Editing a nanobody against a molybdopterin synthase sulfur carrier subunit

The starting design is a nanobody that sits against the strands and neighboring loops of its target, the molybdopterin synthase sulfur carrier subunit from Rhodopirellula. All structures and binding outcomes here are computed predictions, not experimental measurements.

Target sequence: MNEPRSIEVLLFAGASEAADGADRVIVQSHENTTASDLMKQLADQYAALAPLAQRSRLAIDQKYVSPSHVIQPGAEVALIPPVSGG

Starting design: QLQLVESGGGLVQAGGSLRLSCTASGFALYMGWFRQGPGKEREFVASIVVDIDRTYYADSVKGRFTISRDNAKNTLYLQMNSLKSEDTAVYYCAASTSPLVRNYYSESSYDYWGKGTRVTVSS

Predicted complex (target, then binder):
Amino acid sequence: MNEPRSIEVLLFAGASEAADGADRVIVQSHENTTASDLMKQLADQYAALAPLAQRSRLAIDQKYVSPSHVIQPGAEVALIPPVSGG
Amino acid sequence: QLQLVESGGGLVQAGGSLRLSCTASGFALYMGWFRQGPGKEREFVASIVVDIDRTYYADSVKGRFTISRDNAKNTLYLQMNSLKSEDTAVYYCAASTSPLVRNYYSESSYDYWGKGTRVTVSS
């Protein structure tokens, strides 16, 4: 059974604008959440971010990760929108 | 509405220590301490993101103050060591339930505030 755990996700550029200027969002999640799980949770919990999330990637501690990557407690997570032309 | 009640303020000699407490009546996503000294604007002291081991401190208190939380008691703490006369202030507990955060240092990021507890540091 996975214990509840919040994850802080940094927002940049259009993601920040879609979130009314917020620089980050606190996502309700759990222990052993994968990158793909977190992206779904983000989109489900914050509808304003869902369209951009579909075109974005997660970076964990400044590196792109596989969808199955398990997010460690205290990791720095960022939502990275597409580079030009996206 | 989330209610916040501070305690632990008092008179302490310079160089001494004091621990402030703040009991919350419900859930908060992040909490913090602010203070207002005589004739000064209220300023950020420290914050903690609940359920994430992530804390932030004002430069003036780094190394001397420690923010922590007891989730079972729903209580926020501020351990203040090596106190200086400049630390004399009313200390306010603050909290937010908003998941969209600009930063943890600004008063505008916090929706709920306690009435404050006074700390006086004598020389």

Numbering is sequential along each chain and follows no antibody scheme. The binder's Pro99 forms a backbone hydrogen bond with target Ile26, and its Val101 does the same with target Asp23 and Arg24. Binder Leu29 and Tyr30 also rest on target Ile26. Along another strand, binder Asp51 and Ile52 meet target Ser6, while binder Arg54 and Tyr104 make polar contacts with target Glu8. Below, residues belong to the binder unless marked as the target's, and every edit is made to the working design, the best one so far.

The first design combines Tyr56Trp and Pro99Phe. Tyr56 only grazes target Glu8 and Arg24, while Pro99 lies against target Ile26 and Tyr46. The pair is computed to be unfavorable, and the model finds no reliable placement for it. Proline restricts backbone shape, so losing it may loosen the pairing with the target strand, though the larger ring at position 56 could also be responsible.

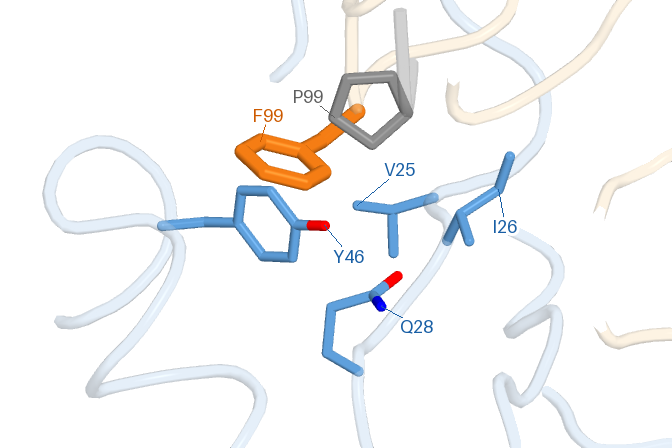
Pro99Phe near target Ile26 and Tyr46, with the old side chain in gray, the new one in orange and target residues in blue. Each close-up shows one of several predicted models, with close polar atoms joined by dashes; the text goes by what most predictions agree on, which may be fewer bonds.

Ser96Ile replaces a serine that has no lasting contact with the target. This design is less likely to bind, by the model, and its pose is uncertain. The contacts do not explain the loss.

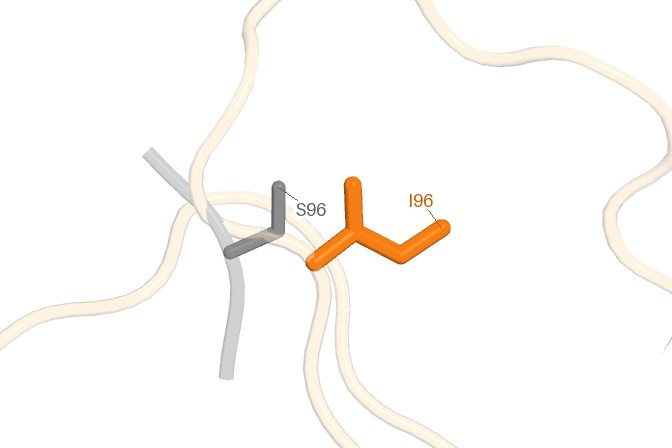
Ser96Ile, with no target residue close enough to be drawn.

Val101Gln changes a residue that both pairs with the target backbone and presses against target Arg24 and Ile26. The edit is computed to be strongly unfavorable, leaving no dependable pose. Valine is compact, nonpolar and suited to an extended backbone, and a flexible, polar glutamine probably serves both roles poorly.

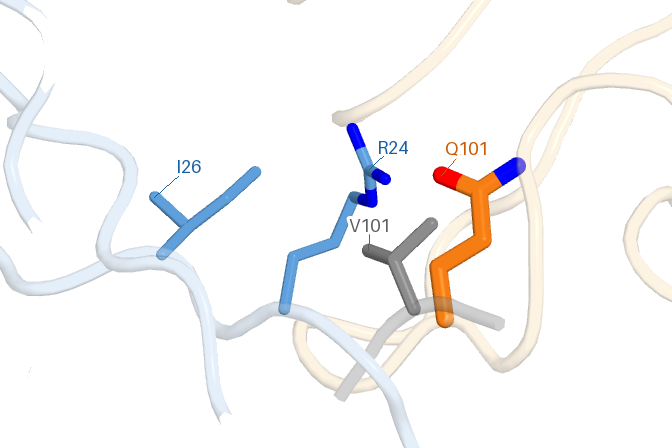
Val101Gln beside target Arg24 and Ile26.

Ile52Tyr puts an aromatic ring where isoleucine lies across target Ser6, Ile7 and Glu8. By the model, the result is more likely to bind, and it becomes the working design. Tyrosine keeps those contacts, reaches target Arg5, Pro73 and Gly74, and forms hydrogen bonds to the backbone of target Gly74 and Ala75. Elsewhere, Arg102 gains a bond to the backbone of target Asp20, and Pro99 loses its packing on target Ile26. Bridging the target's strand and the adjacent loop may account for the gain.

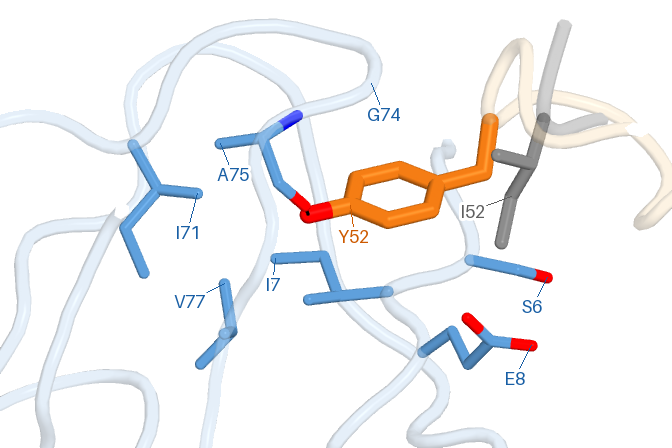
Ile52Tyr among target Ser6, Ile7, Glu8, Gly74 and Ala75.

Tyr52Phe removes just the hydroxyl from that bridging tyrosine. The edit is computed to be unfavorable, so tyrosine stays. Phenylalanine still covers target Ser6 through Glu8 and Gly74, but it loses the hydrogen bonds and the reach to target Arg5 and Pro73. The hydroxyl seems to help seat the ring at this site.

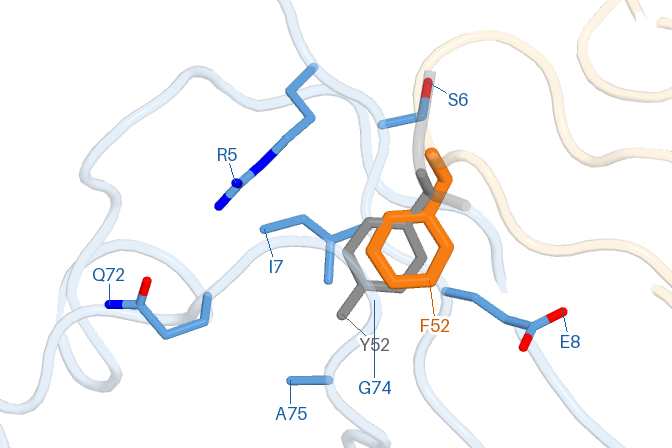
Tyr52Phe near target Arg5, Ser6, Gly74 and Ala75.

The next design pairs Leu29Thr with Tyr52Ser, shrinking both the leucine on target Ile26 and the tyrosine between the target's strand and loop. It is far more likely to bind, by the model, and both edits enter the working design. The new residues hardly touch the target, but others gain contacts: Val49 meets target Glu8, the Val50 backbone bonds to target Ser6, and Asp51 settles against target Arg5. A small residue at position 52 may let this whole stretch lie closer, although its share of the gain cannot be separated from that of Thr29.

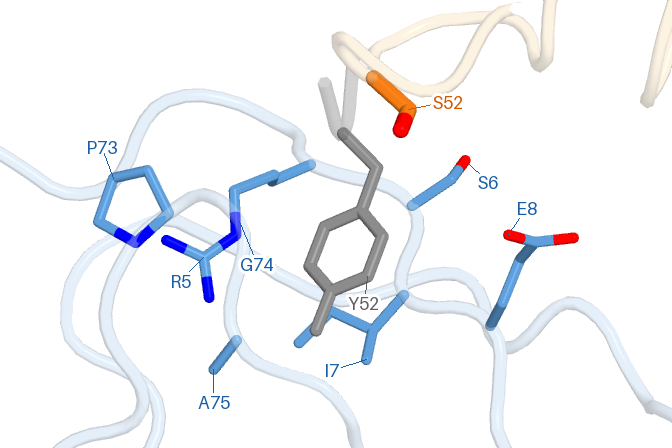
Tyr52Ser with target Arg5 through Glu8 and Pro73 through Ala75.

Val50Trp and Pro99Asn alter two residues that bond through their backbones, to target Ser6 and Ile26 respectively. Together they are computed to be unfavorable and are not kept. Both bonds survive, and Asn99 adds packing and a hydrogen bond to target Tyr46, while Arg54 loses its packing on target Gly74. The contacts offer no clear cause, and they show that added interactions need not improve a prediction.

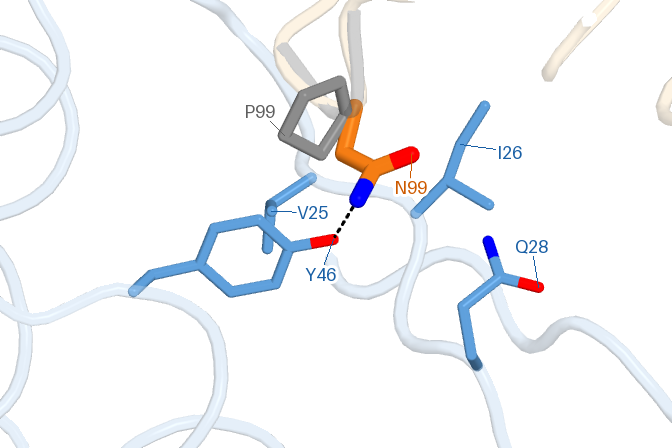
Pro99Asn near target Ile26, Gln28 and Tyr46.

Val49Ile adds one carbon to a side chain nestled against target Glu8 and Ile26. The design is much less likely to bind, by the model, and cannot be placed with confidence. So large an effect from so small an edit suggests that valine already fills the available space.

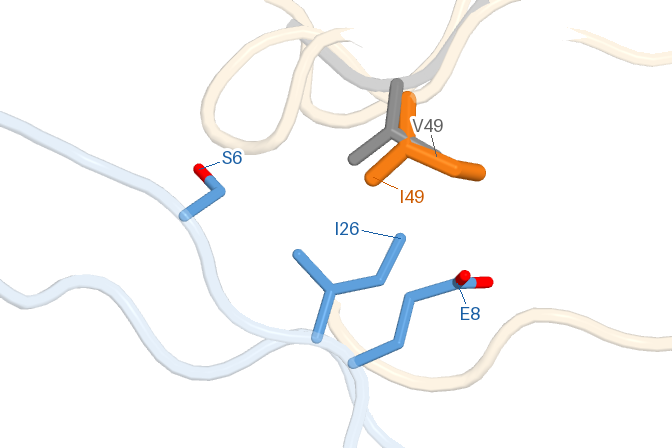
Val49Ile laid onto the working design's pose, with target Ser6, Glu8 and Ile26.

Tyr30Phe takes the hydroxyl off a ring that rests on target Ile26. The edit is computed to be about neutral, and the working design keeps tyrosine. Phenylalanine makes the same contact, so the ring is probably the part that matters.

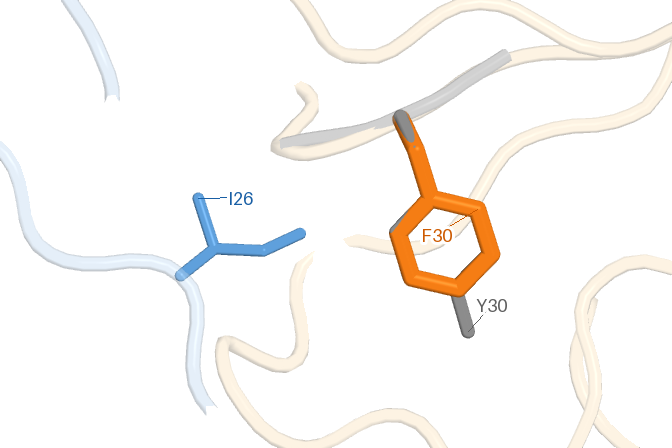
Tyr30Phe beside target Ile26.

Tyr30Leu and Ser52Ile replace that ring on target Ile26 and the serine that skims target Ser6. This combination is computed to be strongly unfavorable, with no trustworthy pose. Leucine may be a poor substitute for a flat ring, or isoleucine may push the neighboring backbone away from the target.

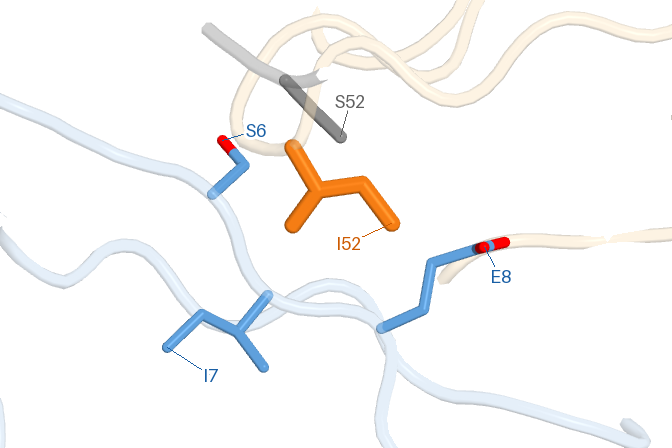
Ser52Ile laid onto the working design's pose, with target Ser6, Ile7 and Glu8.

Another design joins Ser52Ile to Pro99Asn, at the light contact with target Ser6 and the backbone bond to target Ile26. By the model, it is far less likely to bind. Ile52 covers target Ser6 through Glu8 again, and Asn99 bonds to target Gln28 and Tyr46. However, Tyr30 leaves target Ile26, Val49 leaves target Glu8, and Val50 loses its bond to target Ser6. The latter two contacts arrived along with Ser52, which supports the idea that bulk here holds the neighbors off, though neither edit is tested alone.

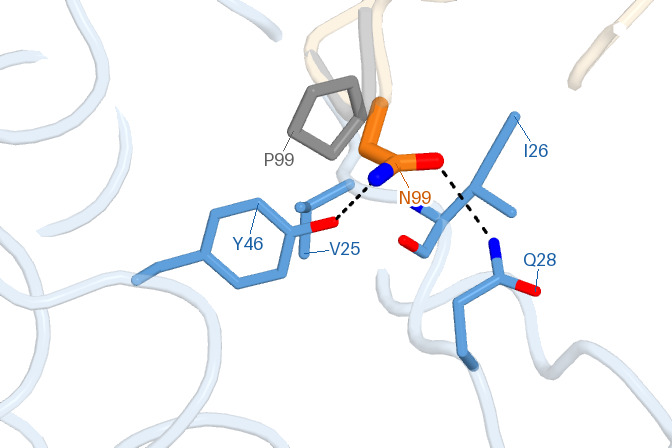
Pro99Asn with target Val25, Ile26, Gln28 and Tyr46.

Val101Tyr brings a large ring to the valine's place against target Arg24 and Ile26. It is computed to be highly unfavorable, and no reliable complex emerges. Taken with the glutamine result, this suggests a need for a short, branched side chain where the two backbones pair.

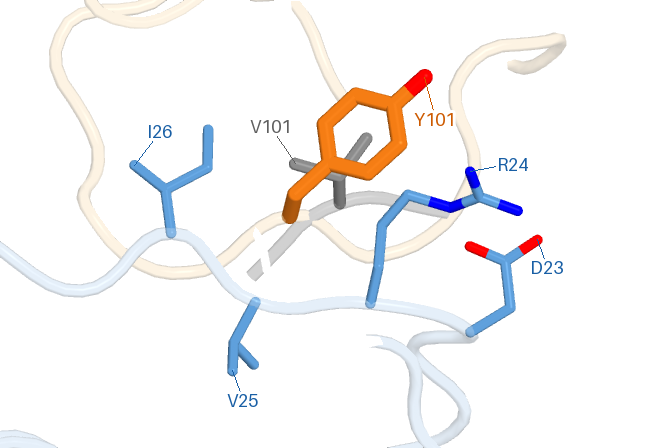
Val101Tyr alongside target Asp23 through Ile26.

Asp53Gly and Pro99Asn change an aspartate that brushes target Gly74 and the proline bonded to target Ile26. The design is much less likely to bind, by the model, and its placement is unresolved. Both edits give the backbone more freedom, which may make the binding loops harder to hold in shape.

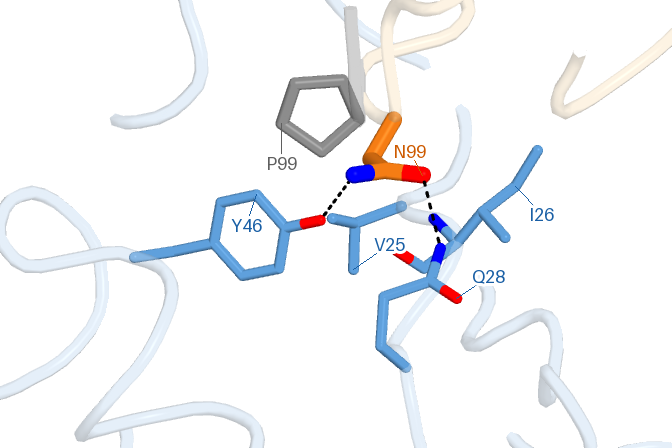
Pro99Asn beside target Val25, Ile26 and Tyr46.

Val49Ile is next combined with Pro99Asn, editing the valine on target Glu8 and Ile26 and the proline paired with that same isoleucine. The pair is computed to be strongly unfavorable and yields no dependable pose. Val49Ile has a large cost on its own, so crowding at position 49 could be explanation enough.

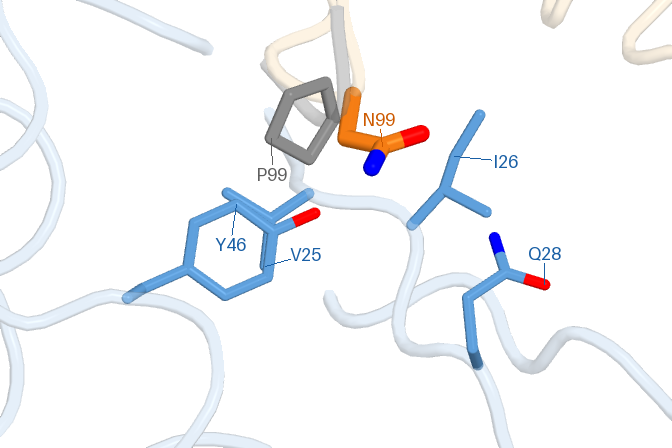
Pro99Asn and the nearby target residues Ile26, Gln28 and Tyr46.

Tyr30Thr and Pro99Phe alter two contacts with target Ile26, one made by a ring and one by the backbone. Binding is far less likely, by the model, and the pose is uncertain. Threonine probably cannot cover the isoleucine as a ring does, and phenylalanine lacks proline's restraint, but the two effects cannot be separated.

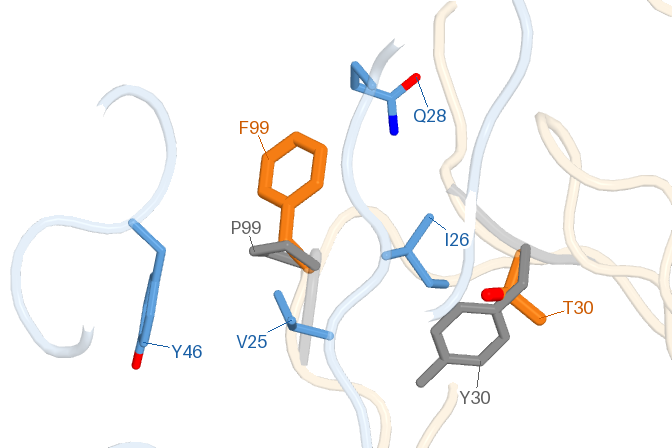
Pro99Phe and Tyr30Thr laid onto the working design's pose, with target Ile26, Gln28 and Tyr46.

Leu100Trp and Val101Tyr enlarge adjacent residues. Leu100 sits among target Ala19, Ala22, Val25 and Tyr46, and Val101 lies on target Arg24 and Ile26. The edits are computed to be highly unfavorable, with no convincing placement. Because Val101Tyr alone already carries a large penalty, this says little about tryptophan at position 100.

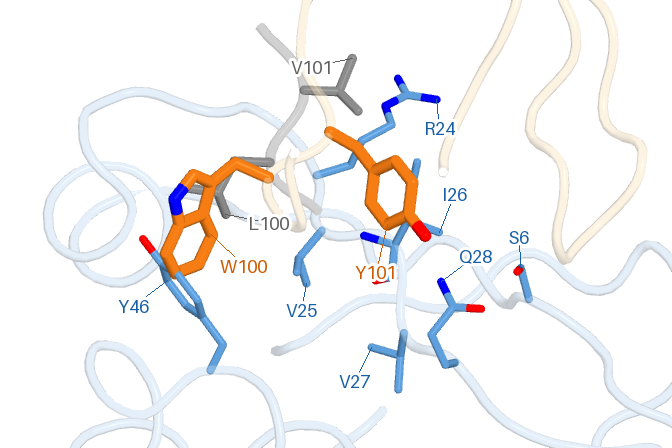
Leu100Trp and Val101Tyr laid onto the working design's pose, with target Arg24 through Gln28 and Tyr46.

Arg54Lys comes together with Pro99Arg. Arg54 forms a salt bridge with target Glu8 and bonds to the backbone of target Gly74 and Ala75, while Pro99 pairs with target Ile26. The design is less likely to bind, by the model. Arg99 preserves the backbone bond, but Lys54 only just reaches the arginine's partners. Positive charge alone seems insufficient, perhaps because arginine's broad tip can bond in several directions, though losing proline may contribute too.

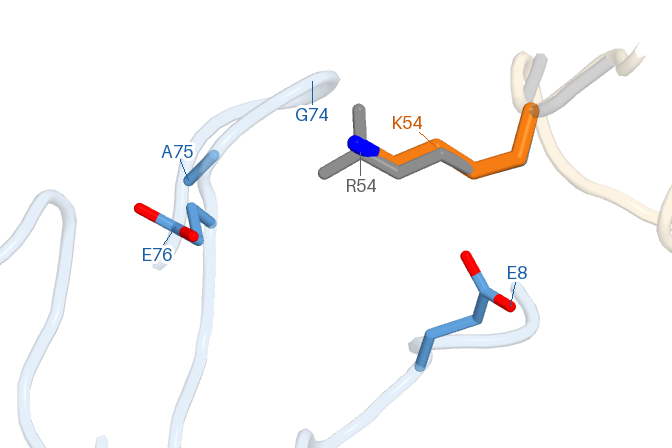
Arg54Lys near target Glu8, Gly74 and Ala75.

Phe27Leu and Asp53Thr replace residues in glancing contact with target Gln28 and Gly74 respectively. This design is about as likely to bind as the working design, by the model, and is not adopted. Leu27 has no persistent contact and Thr53 remains marginal, as might be expected at the rim of an interface.

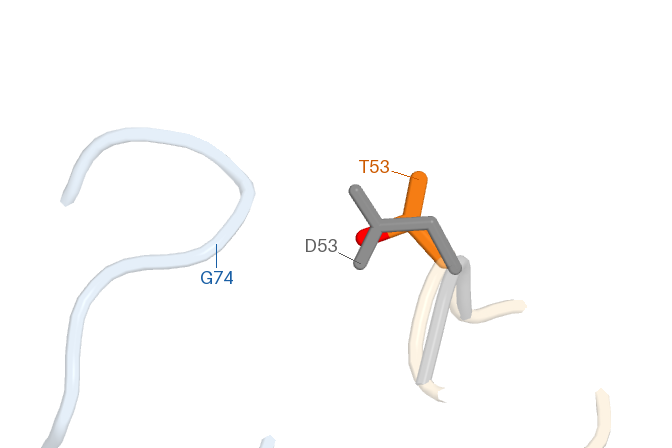
Asp53Thr beside target Gly74.

Pro99Trp swaps the proline bonded to target Ile26 for a bulky double ring. The edit is computed to be strongly unfavorable. Tryptophan keeps the bond and adds packing on target Ile26 and Gln28, while Arg54 loses its packing on target Gly74. Those changes hardly explain so large a loss, and a plausible inference is that proline's main job is to shape the loop.

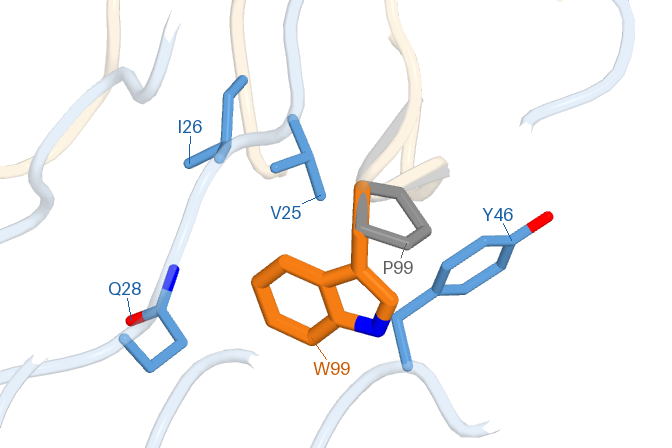
Pro99Trp near target Ile26, Gln28 and Tyr46.

The best design overall is the one made by Leu29Thr and Tyr52Ser. It differs from the starting design by Leu29Thr and Ile52Ser and is far more likely to bind, by the model, with a confidently predicted interface.

Final design: QLQLVESGGGLVQAGGSLRLSCTASGFATYMGWFRQGPGKEREFVASIVVDSDRTYYADSVKGRFTISRDNAKNTLYLQMNSLKSEDTAVYYCAASTSPLVRNYYSESSYDYWGKGTRVTVSS

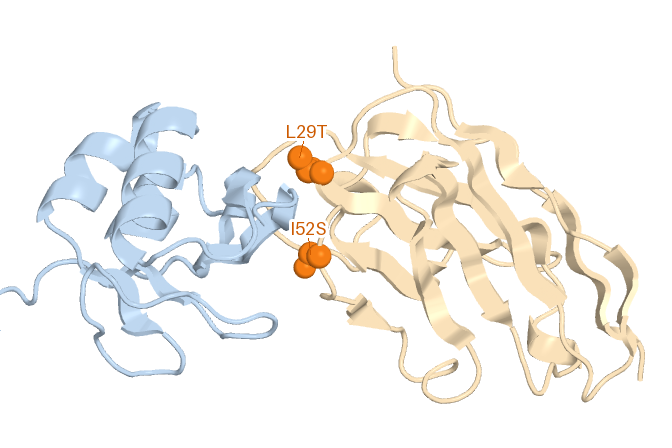
The whole final complex, with the target in pale blue, the binder in pale orange and the side chains changed by Leu29Thr and Ile52Ser as orange spheres.

For this target, the predictions favor a binder that lays its backbone close to two strands. Pro99 and Val101 pair with target Ile26, Arg24 and Asp23, while Val50 and Asp51 bond to target Ser6. The preferred side chains are proline at 99, compact valines at 49 and 101, and an aromatic ring at 30 over target Ile26. A small serine at 52 does best, in combination with threonine at 29. Arginine appears to suit position 54, where it joins Tyr56 and Tyr104 around target Glu8. Leu100 fills a largely nonpolar patch and Arg102 forms a salt bridge with target Asp20, although no design isolates their contributions.

The predictions argue against enlarging position 49 or 101, replacing Pro99, or giving up the ring at 30 or the arginine at 54, with the latter two cautions resting on paired edits. They also favor judging a side chain by what it lets its neighbors do, since extra bulk can add contacts of its own while the design as a whole becomes less likely to bind.